Side-chain replacements in an antibody Fv designed against a stage 0 sporulation protein A homolog

A glutamate projects from a helix in the middle of the binding site, among other acidic side chains and a patch of valine, isoleucine and methionine. It belongs to the target, a bacterial stage 0 sporulation protein A homolog, and the binder is an antibody Fv. All structures and binding outcomes here are computed predictions, and none has been measured experimentally.

Target sequence: MRILIAEDDFLSRKLIQKILLGYGKCDVVVDGVEAVESFILAHQEEEPYKLICLDIMMPRMDGTQALKKIREIEKQKGITEGERAKIIMTTALNDKETVMGSYNIGCDAYASKPLNIEKLHEVIGKLGFVKKE

Starting Fv: VH: EVTLKESGPALVKPTQTLTLTCTFSGFSLSDDGVMIGWIRQPPGKALEWLANIRDEKRIYYNPSLKNRLTISKDTSKNQVVLTMTNMDPVDTATYYCARNRPGRFNVWGQGTMVTVSS VL: DIQMTQSPSSLSASVGDRVTITCLASEDITFILAWYQQKPGKAPKLLIYAADYLKSGVPSRFSGSGSGTDYTLTISSLQPEDFATYYCQQYFSLQLTFGGGTKVEIK

Modelled complex:
Amino acid sequence: MRILIAEDDFLSRKLIQKILLGYGKCDVVVDGVEAVESFILAHQEEEPYKLICLDIMMPRMDGTQALKKIREIEKQKGITEGERAKIIMTTALNDKETVMGSYNIGCDAYASKPLNIEKLHEVIGKLGFVKKE
Amino acid sequence: EVTLKESGPALVKPTQTLTLTCTFSGFSLSDDGVMIGWIRQPPGKALEWLANIRDEKRIYYNPSLKNRLTISKDTSKNQVVLTMTNMDPVDTATYYCARNRPGRFNVWGQGTMVTVSS
Amino acid sequence: DIQMTQSPSSLSASVGDRVTITCLASEDITFILAWYQQKPGKAPKLLIYAADYLKSGVPSRFSGSGSGTDYTLTISSLQPEDFATYYCQQYFSLQLTFGGGTKVEIK
Repeated sequence: MRILIAEDDFLSRKLIQKILLGYGKCDVVVDGVEAVESFILAHQEEEPYKLICLDIMMPRMDGTQALKKIREIEKQKGITEGERAKIIMTTALNDKETVMGSYNIGCDAYASKPLNIEKLHEVIGKLGFVKKE
Repeated sequence: EVTLKESGPALVKPTQTLTLTCTFSGFSLSDDGVMIGWIRQPPGKALEWLANIRDEKRIYYNPSLKNRLTISKDTSKNQVVLTMTNMDPVDTATYYCARNRPGRFNVWGQGTMVTVSS
Repeated sequence: DIQMTQSPSSLSASVGDRVTITCLASEDITFILAWYQQKPGKAPKLLIYAADYLKSGVPSRFSGSGSGTDYTLTISSLQPEDFATYYCQQYFSLQLTFGGGTKVEIK
């Protein structure tokens, strides 16, 4: 499966990529505008992302803004809730209000920073994805 | 610093094949979402997109020119090569290569003028 | 192919004027549009992407707006260095297309 990782911090980006490579091919971007642009491109290539990992704190367009635009694009394209990308928001500890807002916009899960490998695998598993052996 | 530079012949005869090389530095085509594209501009006219390349499996052509265009990369030299067959005087233009990410051209070469005449 | 119709094809304005350039897409491109500035004898430069995001280093007098099929580039107070041709470009589709351009002349 195809995975998108949007994270502007180099070390966090590499850690998330290392974890998610166990599930599929990863594309990596560094801000929310690039996340939306890559999402559209993947749909046009007829290989859409099934899993998207969005950092909330990013330059230009933050992760909640990117989430909102992605969900709007899916609705405009007639993509049903069962077909849409699964989106995990990553956030620093103490962003509780933003996390609740993200669920209202339509994220499927979140993971707090600093990222815990076992916790991230657990979140991904709850979304229905299986790690390749 | 990101740079791109086009090279190739300034004059081509009708029916000949044009080969243009884009030499770039300051980035890698293995960087996520990065492509090299080719755009041309006839004198006094609008920009026209020709092709983009990300890798050997992800190559995109302008559909009106698809049968005349081939784009490839040479990673050992940091180069992208565009070939356009059966040149005609209407193909006279400035040819640009540019870095694309994704879909938009954020850094452009200076361009190279190609004249097609007998 | 998504056709981009840009208007006007040319305009003349005075320094300090507000200038508006429009770009119409033949189908919904959901804000996935860029604007470029090209000065005579030079390569184009990216000004705006995703309809309304300014590229780093672009003066704040430039702004973009629009969604769906209708897009606008605005220069709030035209400066002498803004004499150029402006192009829109959609990148919603893999088949990228440019508008016909708008030549801005300073009087």

Numbering runs sequentially along each chain and follows no antibody scheme. The central glutamate, target Glu37, initially meets heavy-chain Pro102 and Arg104 and light-chain Tyr91. Each design is made from and compared with the baseline, the highest-ranking sequence up to that point.

1. Heavy-chain Asp32Tyr/light-chain Tyr91Arg gives a large predicted loss. In the baseline, Asp32 of CDR-H1 hydrogen-bonds to the backbone of target Val28, despite lying near the like charge of target Asp27. Tyr91 of CDR-L3 rests against target Glu37 and hydrogen-bonds to it. Arginine could in principle pair with that glutamate, but the variant cannot be placed reliably on the target, and the effects of the two replacements cannot be separated.

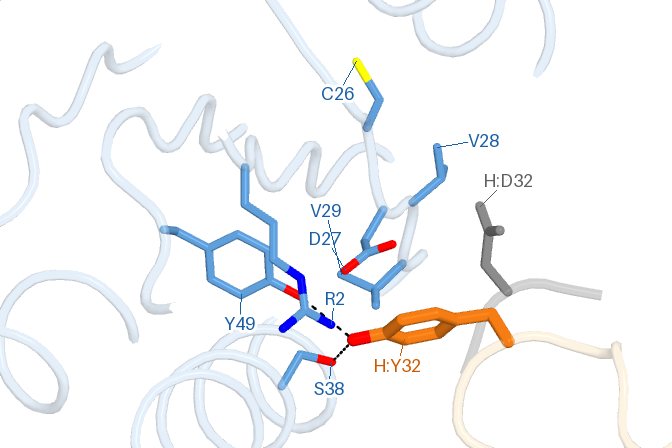
Heavy-chain Asp32Tyr near target Asp27 and Val28, with the old side chain gray, the new one orange and target residues blue. The close-ups each come from a single predicted structure, whose polar contacts are dashed; the discussion ignores those that don't recur across predictions.

2. Light-chain Tyr91His/Phe92Leu ranks far lower than the baseline. Next to Tyr91 in CDR-L3, Phe92 lies against target Ile40 and Lys77, and its backbone hydrogen-bonds to target Gln44. Both new side chains are smaller and may fill this surface less well, although no dependable model of the complex is available to confirm it.

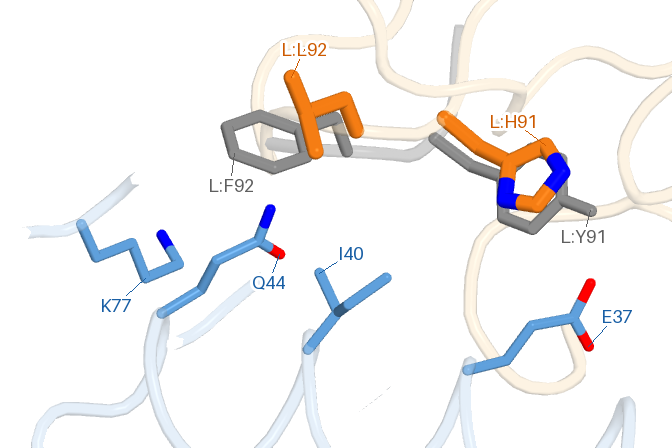
Light-chain Tyr91His/Phe92Leu with target Glu37, Ile40, Gln44 and Lys77.

3. With heavy-chain Arg104Phe/light-chain Ile32Trp, predicted affinity decreases sharply. Arg104 of CDR-H3 forms a salt bridge with target Glu37, which phenylalanine cannot do. Ile32 of CDR-L1 contacts target Ile40, where tryptophan might be too bulky. Either could contribute, and the variant's binding mode is uncertain.

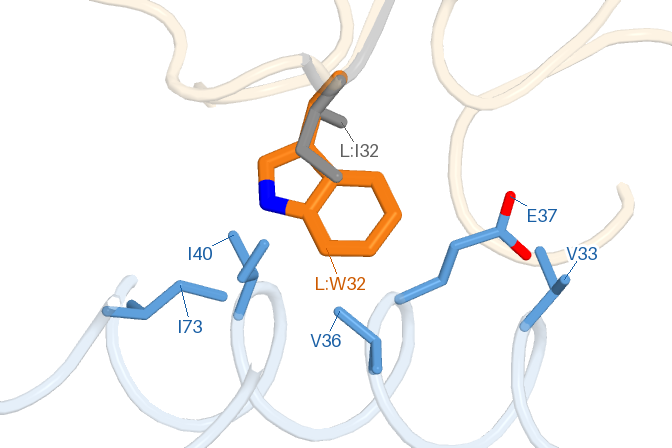
Light-chain Ile32Trp, laid onto the baseline pose, with target Val36, Glu37 and Ile40.

4. Heavy-chain Arg104Tyr alone is expected to reduce affinity greatly. Tyrosine can donate a hydrogen bond, but it has neither the positive charge nor the flexible reach that arginine brings to target Glu37, and no reliable complex emerges. This single replacement suggests that losing the arginine could also be enough to explain design 3.

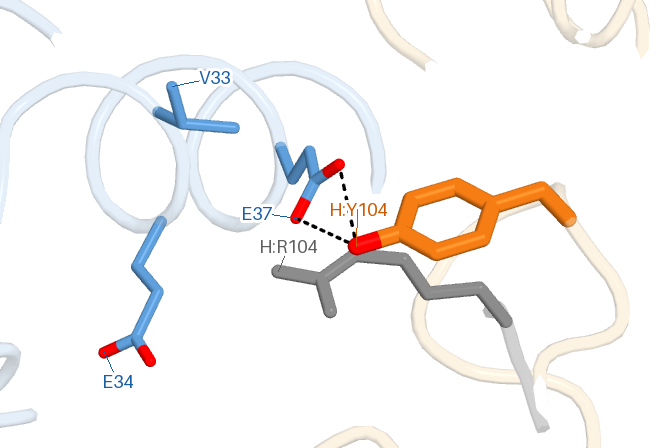
Heavy-chain Arg104Tyr beside target Val33, Glu34 and Glu37.

5. Heavy-chain Arg101Leu ranks lower. This second CDR-H3 arginine pairs with target Glu34, one helical turn from Glu37. Leucine offers a carboxylate no partner, so the missing salt bridge is a plausible cause, though the new arrangement is unresolved. The predicted cost is smaller than at heavy-chain position 104.

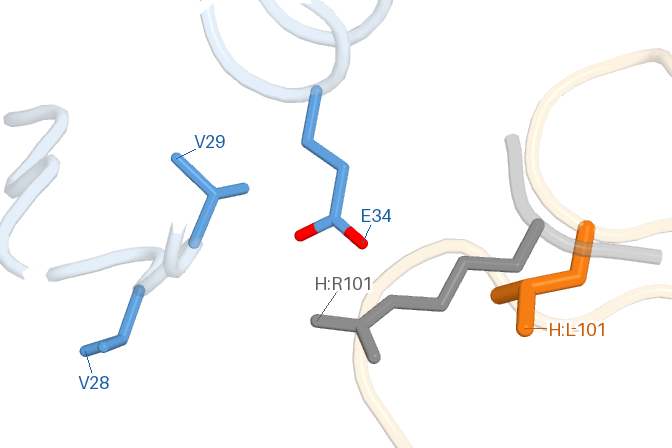
Heavy-chain Arg101Leu with target Val28, Val29 and Glu34.

6. For light-chain Tyr49Met/Tyr53Lys, predicted affinity is lower. Framework Tyr49 and CDR-L2 Tyr53 together cover target Val33, with the former also hydrogen-bonding to target Arg60 and the latter touching target Met61. The variant has no trustworthy placement, but removing both rings and bringing a lysine near an arginine are plausible liabilities. The starting Fv remains the baseline.

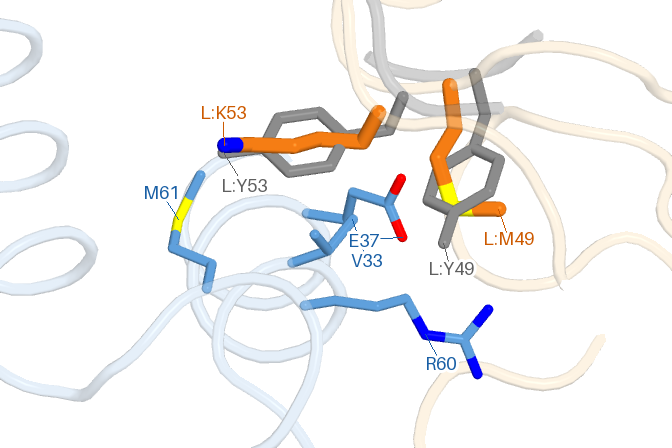
Light-chain Tyr49Met/Tyr53Lys with target Val33, Arg60 and Met61.

7. Heavy-chain Arg58Tyr gives a predicted gain and becomes the baseline. The CDR-H2 arginine sits close to target Arg2, whereas tyrosine lies against target Glu45 and hydrogen-bonds to target Glu47. Nearby, heavy-chain Arg54 and Lys57 gain salt bridges to target Glu45 and Glu47, respectively. These contacts, together with relief of charge repulsion, appear to outweigh two losses: the hydrogen bond from heavy-chain Asp32 to target Val28, and the contact of light-chain Phe92 with target Lys77.

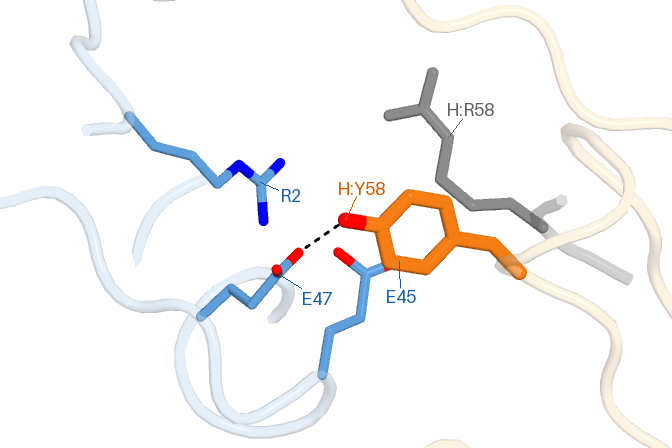
Heavy-chain Arg58Tyr among target Arg2, Glu45 and Glu47.

8. Heavy-chain Arg104Met/light-chain Thr30Asn ranks far lower than the new baseline. Thr30 of CDR-L1 only grazes target Ile73, while Arg104 holds the salt bridge to target Glu37. Methionine keeps a long, flexible chain but lacks the charge. By analogy with design 4, that is the likelier cause, although the complex is poorly defined and the asparagine may contribute.

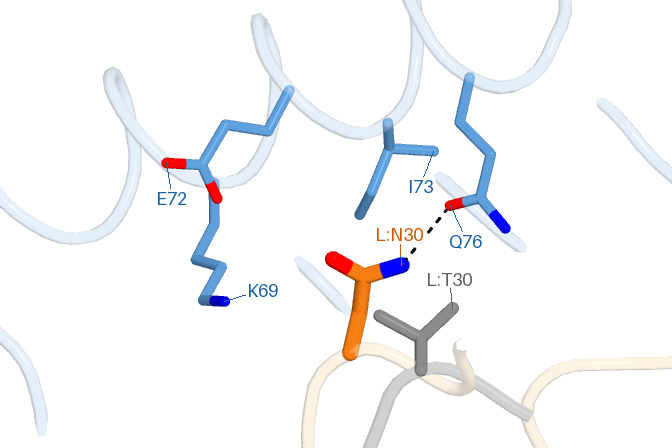
Light-chain Thr30Asn near target Lys69, Glu72, Ile73 and Gln76.

9. With heavy-chain Gly103Ser/light-chain Ser56Asp, predicted affinity increases, and both replacements are carried forward. Neither original residue contacts the target consistently. Asp56 of CDR-L2 now forms a salt bridge with target Arg60, a basic residue beside the largely acidic site, and Ser103 of CDR-H3 brushes target Leu41. The charge pair is the more substantial new contact, but neither replacement is tested alone.

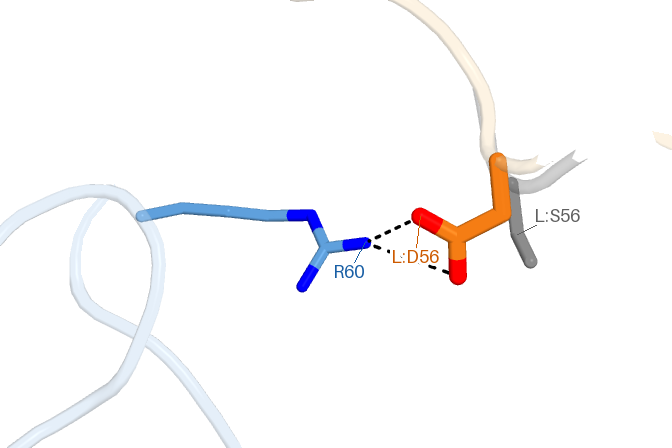
Light-chain Ser56Asp with target Arg60.

10. Heavy-chain Tyr58Arg, which restores the starting residue, is expected to reduce affinity. The tyrosine's contacts with target Glu45 and Glu47 give way to a positive charge near target Arg2, and heavy-chain Lys57 loses its salt bridge. Heavy-chain Asp32 regains its hydrogen bond to target Val28, apparently without making up the difference. The result mirrors design 7, and tyrosine stays.

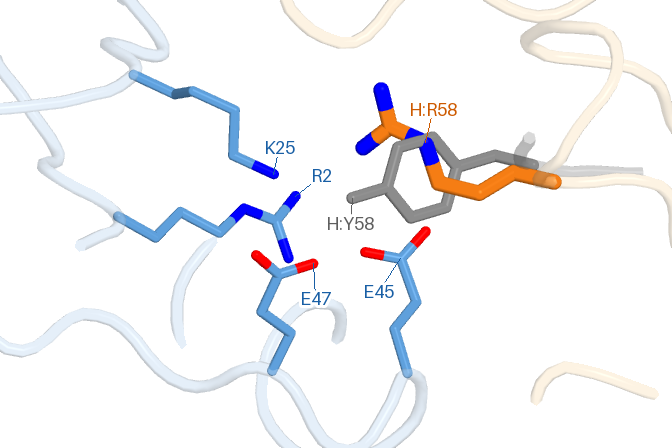
Heavy-chain Tyr58Arg with target Arg2, Lys25, Glu45 and Glu47.

11. Heavy-chain Tyr58Asp/Arg104Leu produces a large predicted loss. The pair removes both the ring that meets target Glu45 and Glu47 and the charge that complements target Glu37. It also makes the Fv more negative opposite an acidic surface. Repulsion is a reasonable inference, but the modelled complex is too uncertain to show new contacts.

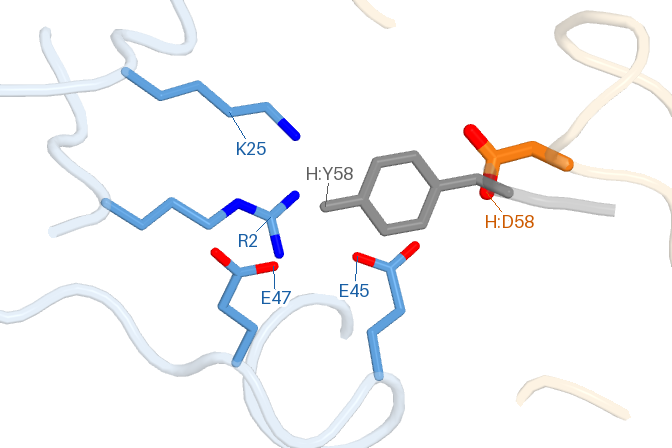
Heavy-chain Tyr58Asp near target Arg2, Glu45 and Glu47.

12. Light-chain Tyr53Phe/Ser93Lys leaves predicted affinity about the same and is not adopted. Phenylalanine preserves the tyrosine's packing against target Val33, Arg60 and Met61, suggesting that the ring matters more than the hydroxyl. In CDR-L3, Lys93 makes only marginal contact with target Gln44, as serine does. Light-chain Tyr49 loses its hydrogen bond to target Arg60, and light-chain Leu94 its contact with target Glu45, at no evident net cost.

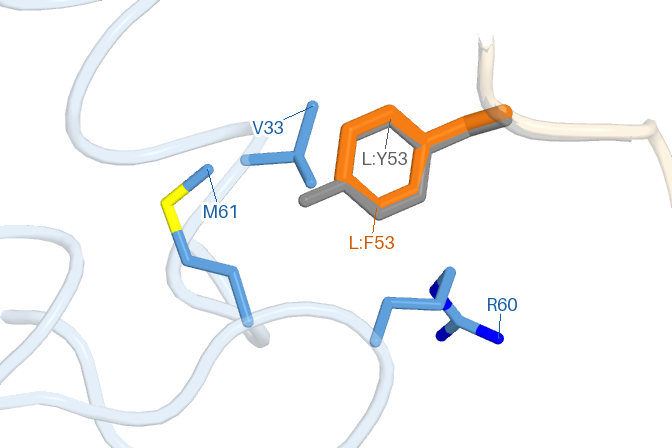
Light-chain Tyr53Phe with target Val33, Arg60 and Met61.

13. Light-chain Phe92His ranks about level with the baseline, which is retained. Phenylalanine sits against target Ile40, while the smaller, more polar histidine only skims target Ile40 and Gln44. Close packing here seems dispensable. This hints that light-chain Tyr91His is the costlier part of design 2, although leucine at position 92 need not behave like histidine.

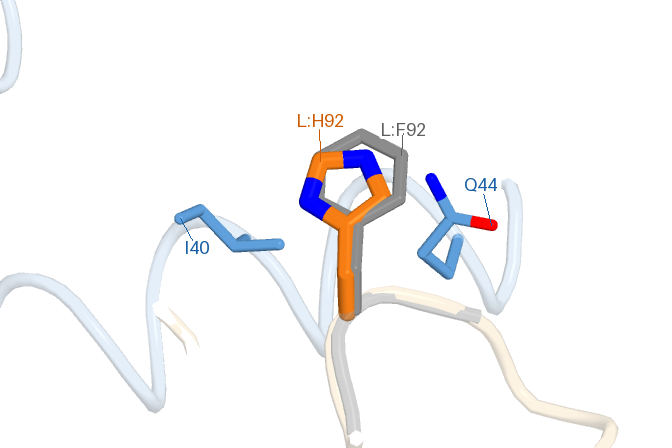
Light-chain Phe92His beside target Ile40 and Gln44.

14. For heavy-chain Tyr58Asp alone, predicted affinity is far lower. Aspartate gives up the tyrosine's packing and hydrogen bond and puts a negative charge near target Glu45. The salt bridge from heavy-chain Lys57 to target Glu47 also disappears. With design 10, this suggests that either charge meets repulsion here, arginine from target Arg2 and aspartate from target Glu45, whereas neutral tyrosine avoids both.

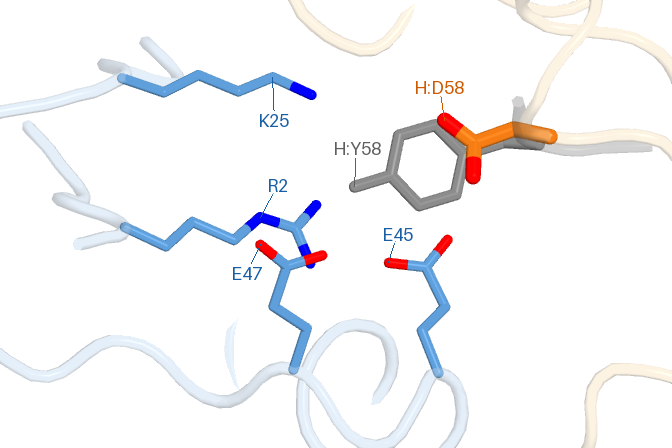
Heavy-chain Tyr58Asp with target Arg2, Lys25, Glu45 and Glu47.

15. Heavy-chain Arg101Phe/light-chain Tyr49Trp is expected to reduce affinity substantially. In this baseline, Arg101 hydrogen-bonds to the backbone of target Val28, and Tyr49 to target Arg60. Both bonds are exchanged for packing, with phenylalanine against target Glu34 and tryptophan across target Val33, Glu34, Glu37 and Arg60. Covering charged groups with largely nonpolar rings may displace their water without compensation, which would explain why broader contact does not help.

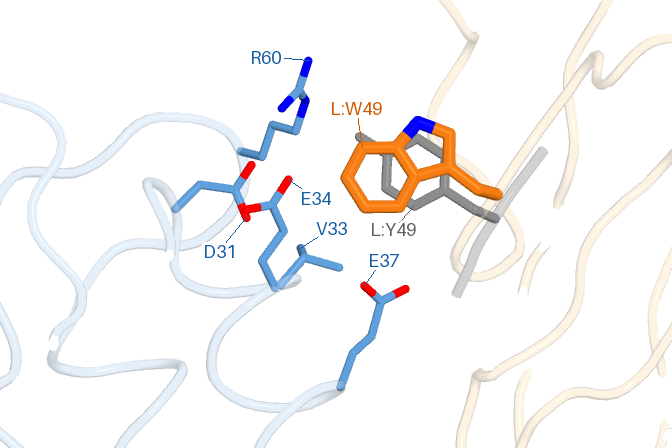
Light-chain Tyr49Trp among target Val33, Glu34, Glu37 and Arg60.

16. Heavy-chain Phe105Ile/light-chain Phe31Met ranks higher and becomes the baseline. Direct contacts do not explain this: neither residue at CDR-H3 position 105 engages the target consistently, and Met31 of CDR-L1 gives up the phenylalanine's contacts with target Val36 and Lys69. Elsewhere, heavy-chain Pro102 gains packing against target Glu34 and Ser38, and heavy-chain Ser103 settles onto target Leu41, while heavy-chain Arg101 and light-chain Tyr49 lose their hydrogen bonds. CDR-H3 may be seated more closely, through either replacement or both.

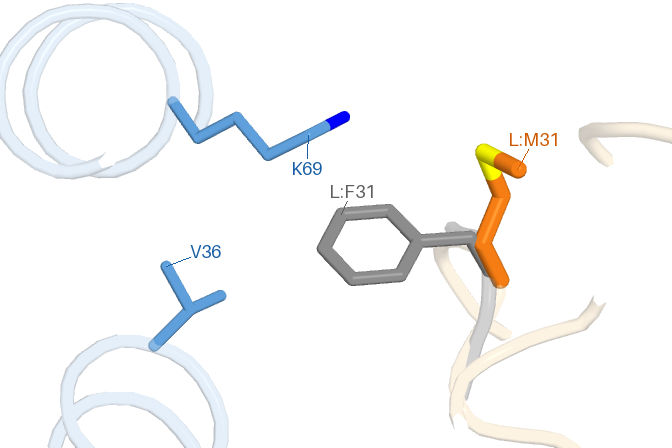
Light-chain Phe31Met with target Val36 and Lys69.

Design 16 is the best overall, with predicted affinity far higher than that of the starting Fv and a confidently modelled interface. It carries heavy-chain Arg58Tyr/Gly103Ser/Phe105Ile and light-chain Phe31Met/Ser56Asp.

Final Fv: VH: EVTLKESGPALVKPTQTLTLTCTFSGFSLSDDGVMIGWIRQPPGKALEWLANIRDEKYIYYNPSLKNRLTISKDTSKNQVVLTMTNMDPVDTATYYCARNRPSRINVWGQGTMVTVSS VL: DIQMTQSPSSLSASVGDRVTITCLASEDITMILAWYQQKPGKAPKLLIYAADYLKDGVPSRFSGSGSGTDYTLTISSLQPEDFATYYCQQYFSLQLTFGGGTKVEIK

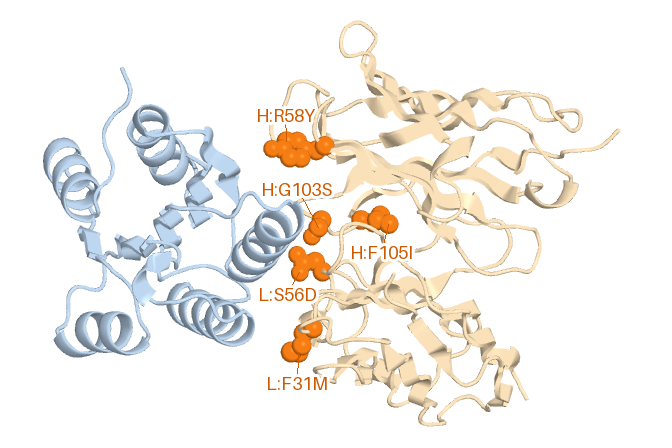
The whole final complex, with the target pale blue, the Fv pale orange and side chains that differ from the start as orange spheres.

The predictions favor a binder that meets target Glu37 with an arginine at heavy-chain 104, probably supported by a hydrogen-bonding tyrosine at light-chain 91. At heavy-chain 58 they favor tyrosine, a neutral ring with a hydroxyl for target Glu47, while heavy-chain Arg54 and Tyr60 supply polar partners for target Glu45. Around target Val33 and Met61, the preferred residues are tyrosine at light-chain 49 and tyrosine or phenylalanine at light-chain 53. Compact heavy-chain Pro102 and Ser103 and light-chain Ile32 line the target helix, and light-chain 92 accepts phenylalanine or histidine. Heavy-chain Ser103 with light-chain Asp56, and heavy-chain Ile105 with light-chain Met31, are supported only as pairs.

The predictions disfavor uncharged replacements for heavy-chain Arg104, and arginine or especially aspartate at heavy-chain 58. They also disfavor hydrophobic replacements for heavy-chain Arg101, even though that residue makes no persistent contact in the final model. Across this acidic site, they favor keeping charged and hydrogen-bonding partners over trading them for nonpolar bulk.